# Mutating a minibinder against a Bacteroidota restriction enzyme domain protein

The target is the Type I restriction enzyme R protein N-terminal domain-containing protein from Bacteroidota.

Target sequence: MLALNLPPYPFKISNREGKKFIFDMLRKKYVALTPEEWVRQHFTHLLVEHKGYPQGLLANEVQLNLNGTKKRCDTVLYNRDLSAKMIVEYKAPNVEITQAVFDQITRYNMVLKVDYLIVTNGINHYCCHIDYITHSYRFLPGIPDYVEL

Starting binder sequence: GLSEQSKREIKKIVLEEVGITEGKADRAVSRYDKAIDNKDAIELLVQAAYVVWPKESADKIVEILKRN

Computed backbone of the complex, before any changes:
């Protein structure tokens, strides 16, 4: 199993019929444990427990409607007015996140009007602030604390 | 779109029970107003409310939306 560049957490893991499941504190249920889910669960706990993100403003695997088109987002941080402030996209740890892949994901997510985008495979974390005046983005030096948003 | 009465009711709930600024309350009301005629869009906004707002407040808003 590949070590992540994220703090460890004592996750609730269960086995059922030879398959592993992990408890998701946001969805409040066990979900299938995949390499990508492993990243999602670690990163979600990083945000809540290390970066001060309110658990009540986060949701995993949310479907958003944008101009009649449905989009599934891996993690959404909401504002209290129900708009999306940040989206986090996950990849399995063995998937490389190139600049070209990051640019593609960023352009796709600009239509959602979020202020921040994070893309992570659990090893490397790419965080940006999106500028809708110039239709460009600026990398942040790391995963931002909630108070900096 | 939502009736003017429904907009006022939703705004009151958001201001008094959720405790956000009036500008944020207006934006939330506007999101529901724009979404009410699209079943998929309204369901996602209801989902967001149950994530972000107190359950009792979200319940009241759902009842208001059902009247449209």
């Amino acid at each position: 199993m590949l070590a992540l560049n994220l703090p460890p957490y004592p996750f609730k893991i269960s086995n059922r019929e030879g398959k592993k499941f992990i408890f998701d504190m946001l969805r409040k249920k066990y979900v299938a444990l995949t390499p990508e889910e492993w990243v999602r669960q670690h990163f979600t706990h990083l945000l809540v427990e290390h970066k001060g993100y309110p658990q009540g403003l986060l949701a995993n695997e949310v479907q958003l409607n944008l101009n009649g088109t449905k989009k599934r987002c891996d993690t959404v941080l909401y504002n209290r007015d129900l708009s999306a402030k940040m989206i986090v996209e996950y990849k399995a740890p063995n998937v490389e996140i190139t600049q070209a892949v990051f640019d593609q994901i960023t352009r796709y997510n600009m239509v959602l009007k979020v202020d921040y985008l994070i893309v992570t495979n659990g090893i490397n974390h790419y965080c940006c602030h999106i500028d809708y005046i110039t239709h460009s983005y600026r990398f942040l030096p790391g995963i931002p604390d909630y108070v900096e948003l | 779109g939502l009736s003017e009465q429904s907009k006022r009711e939703i705004k009151k709930i958001v201001l008094e029970e959720v405790g956000i600024t009036e500008g944020k309350a207006d934006r939330a009301v506007s999101r529901y107003d724009k979404a009410i005629d699209n079943k998929d869009a309204i369901e996602l906004l209801v989902q967001a409310a149950y994530v972000v707002w107190p359950k009792e407040s979200a319940d009241k808003i759902v009842e208001i939306l059902k009247r449209n």

All structures and binding effects described here are computed predictions, not laboratory measurements.

## R31K

The R31K mutation, in the binder's second helix, is predicted to diminish binding. In the starting design, R31 forms a salt bridge with target D81, hydrogen bonds to that residue's backbone and rests against target S83. The lysine mutant cannot be placed reliably on the target, so its contacts are unknown. Keeping the positive charge is apparently not enough, and the starting design remains the incumbent, the design to beat.

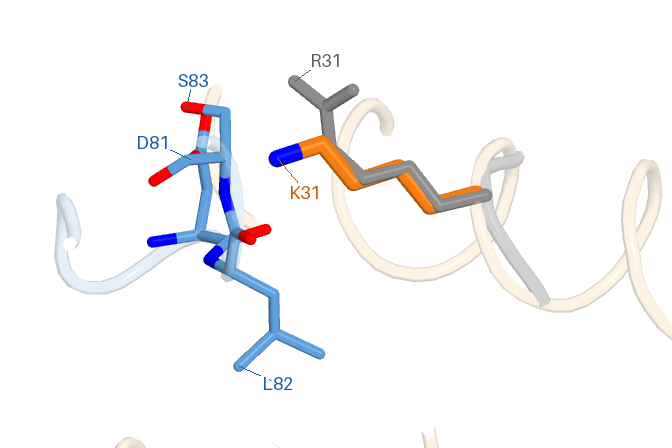
R31K laid onto the earlier design's pose near target D81, L82 and S83, with the old side chain in gray, the new one in orange and target residues in blue. Here and below, any dashes link polar atoms that lie close in one sampled model; the discussion ignores those that don't recur across predictions.

## L44W

With L44W in the third helix, computed binding goes down. The binder's leucine lies against Q63, L64 and N65 on a target strand, whereas the mutant has no dependable binding position. Tryptophan's large, rigid ring system may be too bulky to sit along this strand. The incumbent keeps L44.

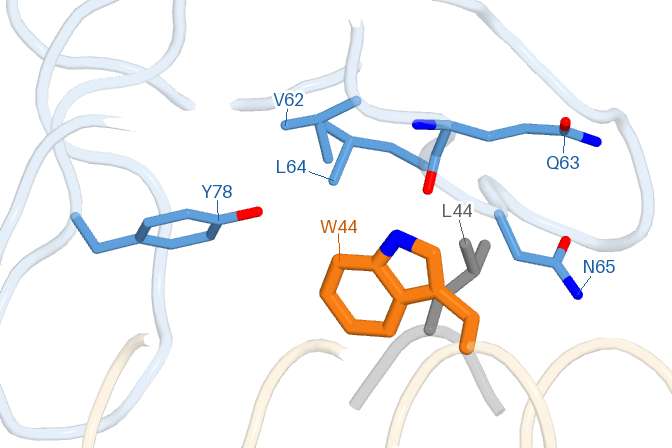
L44W laid onto the earlier design's pose, beside target Q63, L64 and N65.

## K24E

Reversing a charge in the second helix with K24E is predicted to boost binding. Both lysine and glutamate touch target D81, so the contacts do not explain the gain. One possibility is that a negative side chain better suits the neighboring, positively charged target R80. This mutant becomes the incumbent.

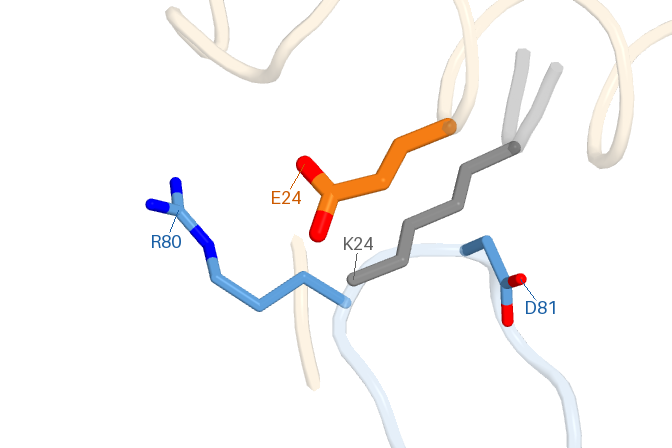
K24E beside target R80 and D81.

## E24G

E24G gives a poorer predicted binder. Where glutamate leans on target D81, glycine hardly reaches it. Losing the side chain probably removes useful contact and charge, and glycine's flexibility may also loosen the helix. E24 stays.

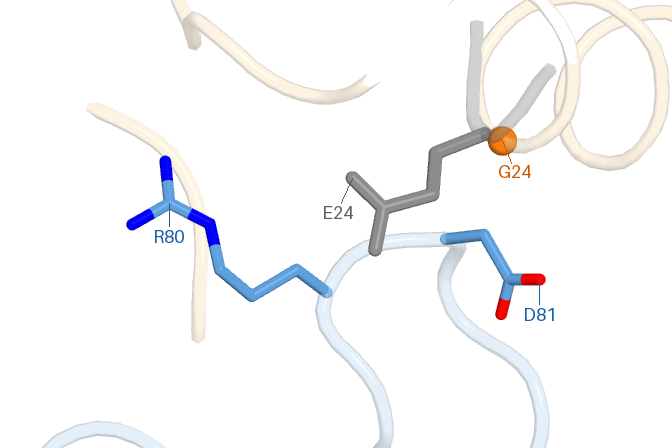
E24G with target R80 and D81.

## I20L

I20L, in the loop between the binder's first two helices, is predicted to boost binding greatly. Either side chain sits against target R80, but in the mutant, binder V52 also reaches target L82. Leucine has the same size as isoleucine and branches one carbon farther from the backbone, which may let the loop, and the binder with it, settle more snugly. I20L joins K24E in the incumbent.

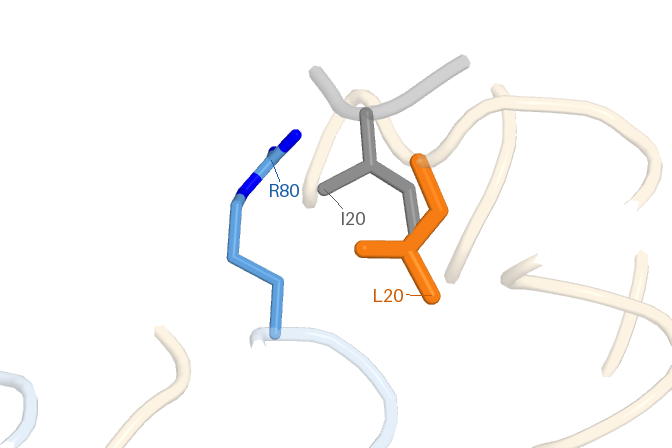
I20L next to target R80.

## L20E

Computed binding falls sharply with L20E. Glutamate still touches target R80, binder E24 now does too, and binder Q47 gains a hydrogen bond to the backbone of target Q63. However, binder V18 and W53 both lose their hydrogen bonds to R80.

An acid beside an arginine looks attractive, yet E20 forms no salt bridge. This position seems to need a well-shaped nonpolar side chain that keeps the surrounding hydrogen bonds aligned. L20 is retained.

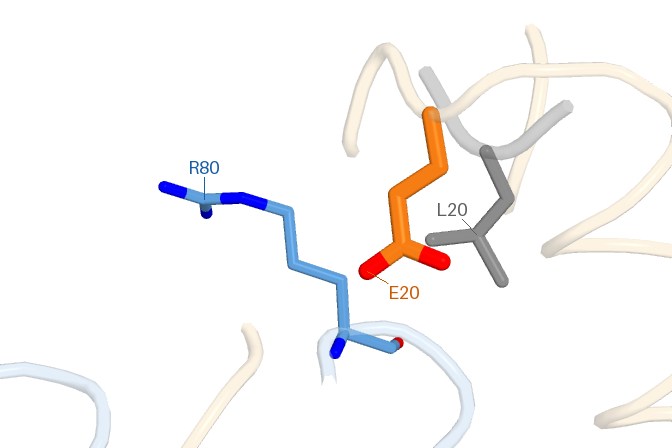
L20E next to target R80.

## Y32F

Y32F, which removes a hydroxyl group in the second helix, is predicted to stabilize the complex. The aromatic ring stays against target L82, and binder L45 now meets that leucine as well. A plain phenyl ring plausibly makes a better nonpolar enclosure for L82 than one carrying a hydroxyl, which needs water or another polar partner. F32 is carried forward.

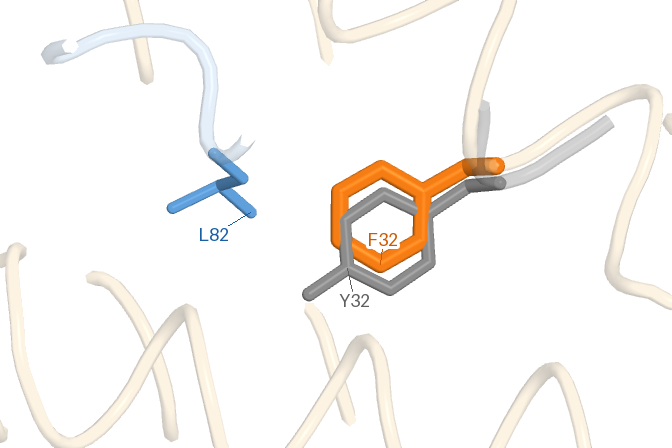
Y32F against target L82.

## R31E, F32Y and L45Y

The mutant combining R31E, F32Y and L45Y is a far poorer predicted binder. E31 keeps none of arginine's interactions with target D81 and S83. Y32 still contacts target L82, but Y45, in the third helix, only grazes it, and binder R27 no longer rests on D81.

Repulsion between E31 and D81 is a plausible cause, as are the added hydroxyls around L82. F32Y also undoes a favorable mutation, though the loss cannot be apportioned among the three. The incumbent stands.

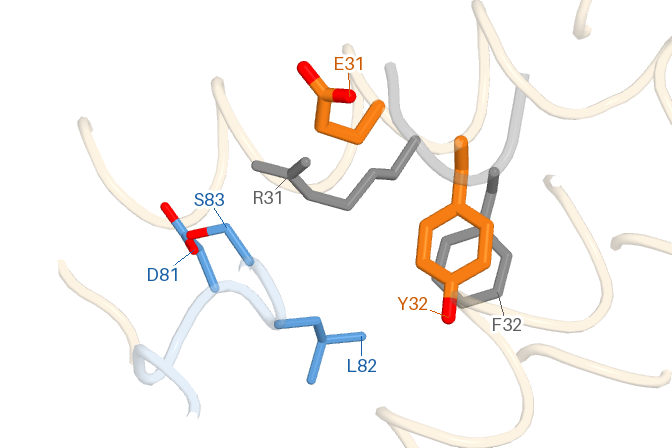
R31E and F32Y near target D81, L82 and S83.

## V52E

V52E, at the end of the third helix, is predicted to destabilize the complex severely. The valine nestles among target L57, Y78, R80 and L82, while the glutamate mutant yields no trustworthy bound arrangement. Despite the arginine nearby, this site is largely hydrophobic, and burying a carboxylate there is probably costly. The incumbent keeps V52.

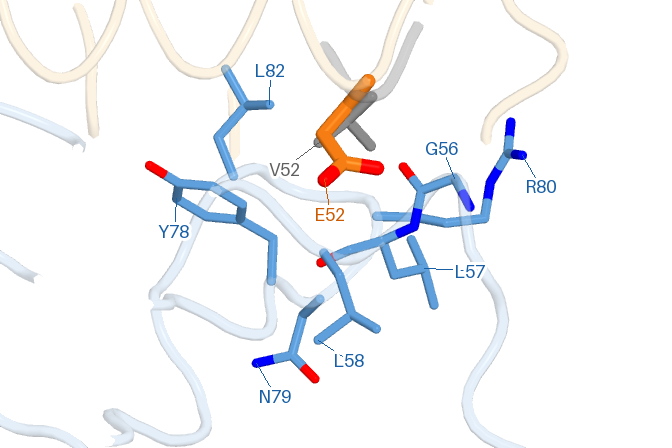
V52E among target L57, Y78, R80 and L82.

## A28Y

Computed binding goes down steeply when A28Y is introduced into the second helix. Alanine's methyl group sits directly against target D81, and with tyrosine it is no longer clear how the binder docks. Where so short a side chain already reaches the target, there is probably no room for a ring. A28 remains.

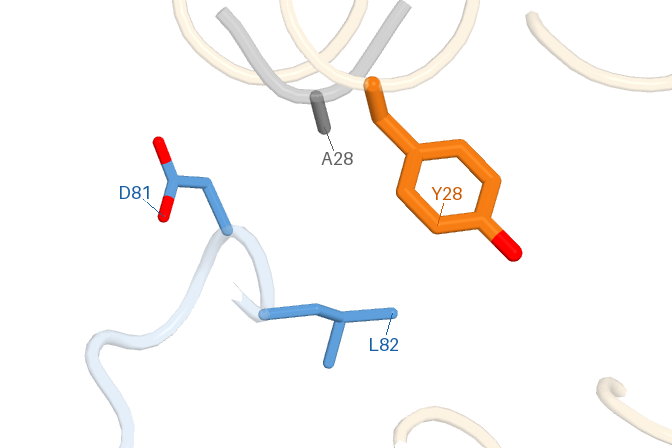
A28Y near target D81 and L82.

## V18E, L45F and V52L

Together, V18E in the first helix and L45F and V52L in the third are predicted to diminish binding. Each new residue keeps its predecessor's target partners: E18 has the backbone hydrogen bond to R80, F45 touches L82, and L52 lies among L57, Y78, R80 and L82.

The changes appear around them. Binder E24 gains contact with R80, and binder A28 and R31 with L82. Meanwhile, binder L20 leaves R80, R31 leaves target S83, and binder W53 loses its hydrogen bond to the R80 backbone. The larger side chains may shift how the binder sits, although no single mutation can be blamed. None is kept.

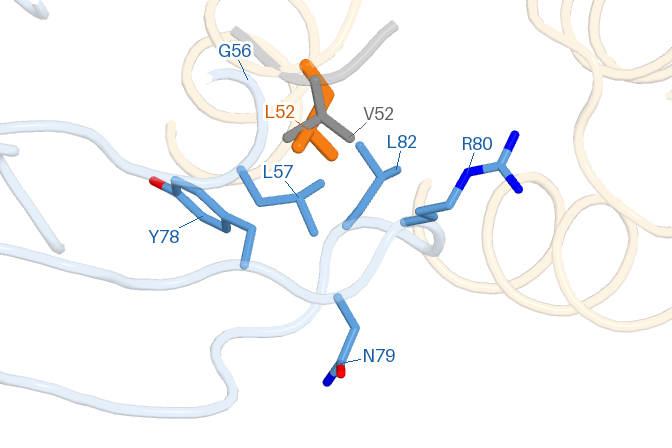
V52L among target L57, Y78, R80 and L82.

## E24K

Restoring the original lysine with E24K makes a poorer predicted binder. In the current incumbent, E24 forms a salt bridge with target R80. Lysine gives this up and only brushes target D81. Binder G19 also loses its backbone hydrogen bond to R80, and binder R27 its packing against D81. With both lysine and glycine faring worse than glutamate, an acid facing R80 looks like the useful feature, and E24 stays.

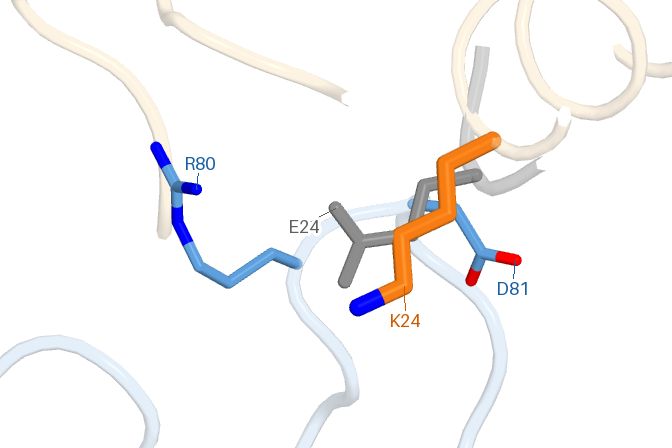
E24K beside target R80 and D81.

## L44D, W53Y and A58V

Computed binding goes up with the combination of L44D, W53Y and A58V. D44 gives up leucine's contact with target Q63 but stays against target L64 and N65, and it hydrogen bonds to both the backbone and side chain of N65. Y53, in the loop after the third helix, preserves tryptophan's hydrogen bond to the target R80 backbone and its contact with target L82. Position 58, in the fourth helix, has no consistent contact with the target before or after.

Elsewhere, binder Q47 gains a hydrogen bond to the Q63 backbone, and binder D40 trades its salt bridge with target K70 for contact with N65. Binder E24 now presses against R80, while binder V52 parts from it. The new hydrogen bonds along the target strand are a plausible source of the gain, but none of these mutations is tested alone. All three enter the incumbent.

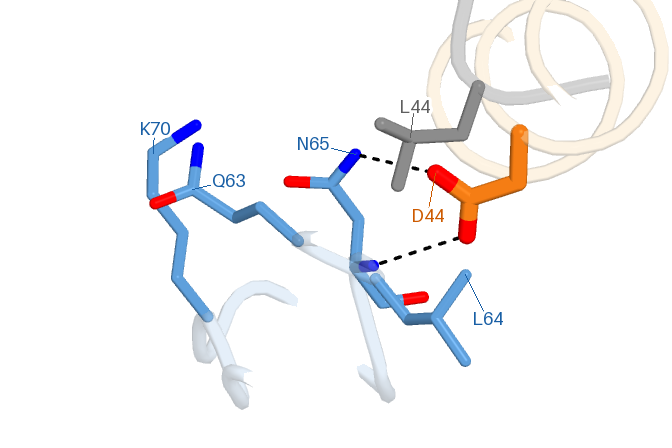
L44D with target Q63, L64, N65 and K70.

## E43S

E43S, in the third helix, leaves computed binding about the same. Glutamate only skims target N65, and serine makes no lasting contact, so there is probably little to lose at this edge of the interface. The incumbent is unchanged.

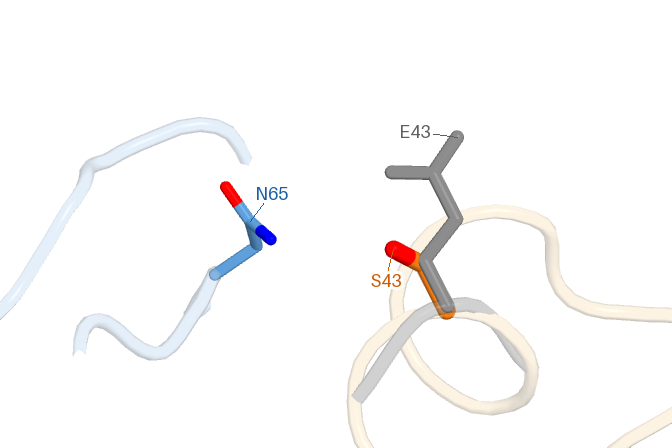
E43S near target N65.

## G19D

The loop mutant G19D is about as good a predicted binder as the incumbent. Aspartate maintains the backbone hydrogen bond to target R80, and binder R31 gains some packing against target D81. A main-chain bond can survive a change of side chain, which may explain the tolerance, and the new acid forms no salt bridge with R80. G19 stays.

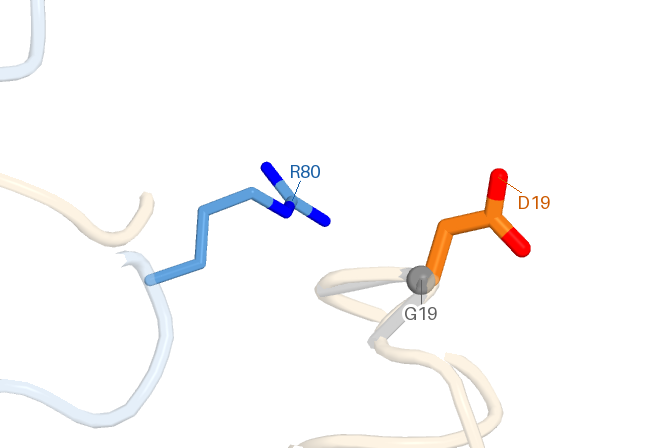
G19D next to target R80.

## A48P

A48P is predicted to destabilize the complex. Alanine, in the third helix, touches target Y78 and L82, whereas proline touches only Y78. Farther back along the helix, binder D40 loses contact with target N65 and binder D44 with target L64. Proline lacks the backbone NH that helices use for hydrogen bonding, so a distorted helix could account for these scattered losses. The incumbent keeps A48.

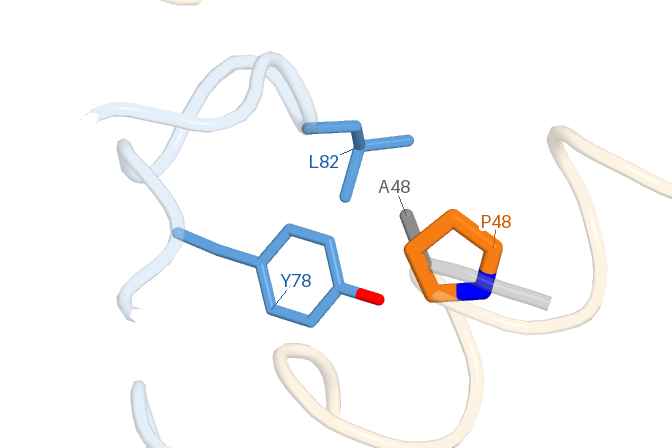
A48P with target Y78 and L82.

## R31N

R31N has little effect on computed binding. Asparagine retains the hydrogen bond to the backbone of target D81, while the salt bridge to D81 and the contact with target S83 disappear. This suggests that the hydrogen bond matters more than the charge, which would fit the poorer result for lysine, although that mutation was made in a different background. R31 is retained.

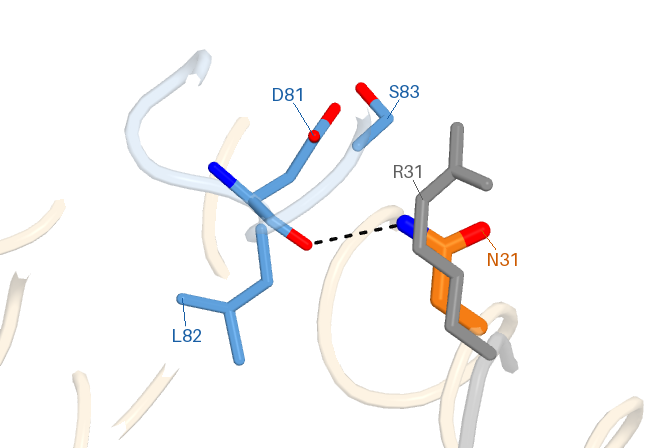
R31N near target D81, L82 and S83.

## R27D

Predicted binding holds roughly steady with R27D, a charge reversal in the second helix. Both side chains touch target D81, but arginine's salt bridge is replaced by acid facing acid. Binder R31 gains packing against D81. The contacts do not readily explain why the swap costs so little, though water may screen the charges here. The incumbent keeps R27.

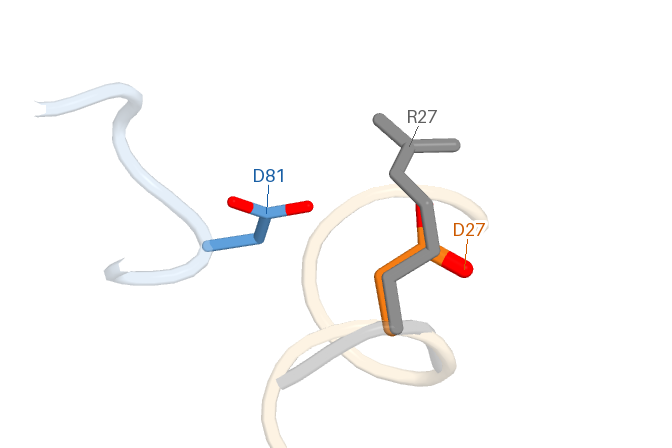
R27D beside target D81.

## F32W

F32W is predicted to leave the complex about as stable as before. Tryptophan covers target L82 as phenylalanine does, and binder R31 gains a hydrogen bond to target S83. Since a larger ring is tolerated, tyrosine's disadvantage here more likely comes from its hydroxyl than from its size. F32 remains.

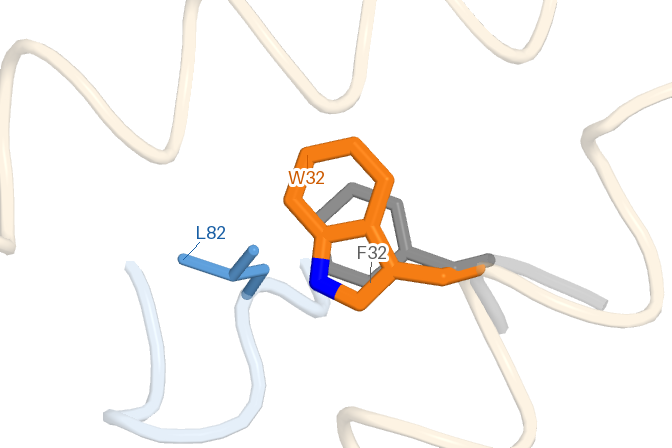
F32W against target L82.

## The final design

The best design overall is the incumbent established by L44D, W53Y and A58V, which also carries I20L, K24E and Y32F. It is a far better predicted binder than the starting design, and its interface is modelled with confidence.

Final binder sequence: GLSEQSKREIKKIVLEEVGLTEGEADRAVSRFDKAIDNKDAIEDLVQAAYVVYPKESVDKIVEILKRN

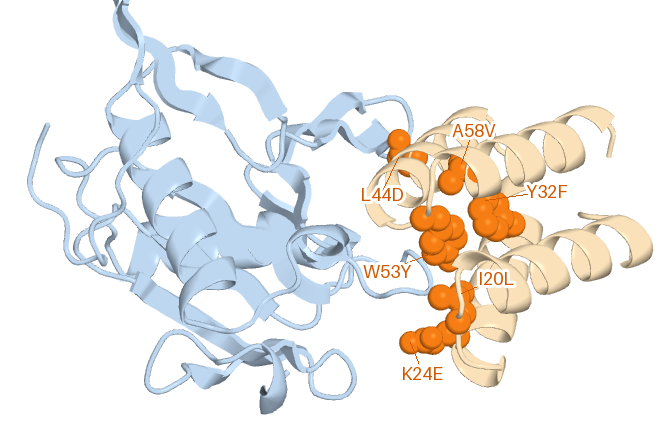
The whole final complex, with the target in pale blue, the binder in pale orange and the side chains that differ from the start as orange spheres.

## What this target wants from a binder

The predictions favor a binder that surrounds the target loop from R80 to S83. Around R80, they favor leucine at binder position 20, glutamate at 24, and intact backbone-mediated hydrogen bonds from positions 18, 19 and 53. Facing target D81, they favor a small residue at 28 and a side chain at 31 that can hydrogen bond to the target backbone, either arginine or asparagine. The salt bridges from binder R27 and R31 each appear dispensable when removed singly.

For the hydrophobic patch of target L57, A59, Y78 and L82, the favored binder surface is nonpolar: phenylalanine or tryptophan at 32, with L45, A48, A49, V51 and V52 along the third helix. Beside the target strand from Q63 to N65, the best predicted binder offers hydrogen bonds from D44 and Q47, though the support for D44 comes only from a combined mutant.

The predictions argue against bulky rings at binder positions 28 and 44, glutamate at 20 or 52, lysine at 24 or 31, glycine at 24, tyrosine at 32 and proline at 48. Positions 19, 27 and 43 tolerate the substitutions tried. Overall, computed binding to this target seems to depend more on side-chain fit and well-placed hydrogen bonds than on simply pairing opposite charges.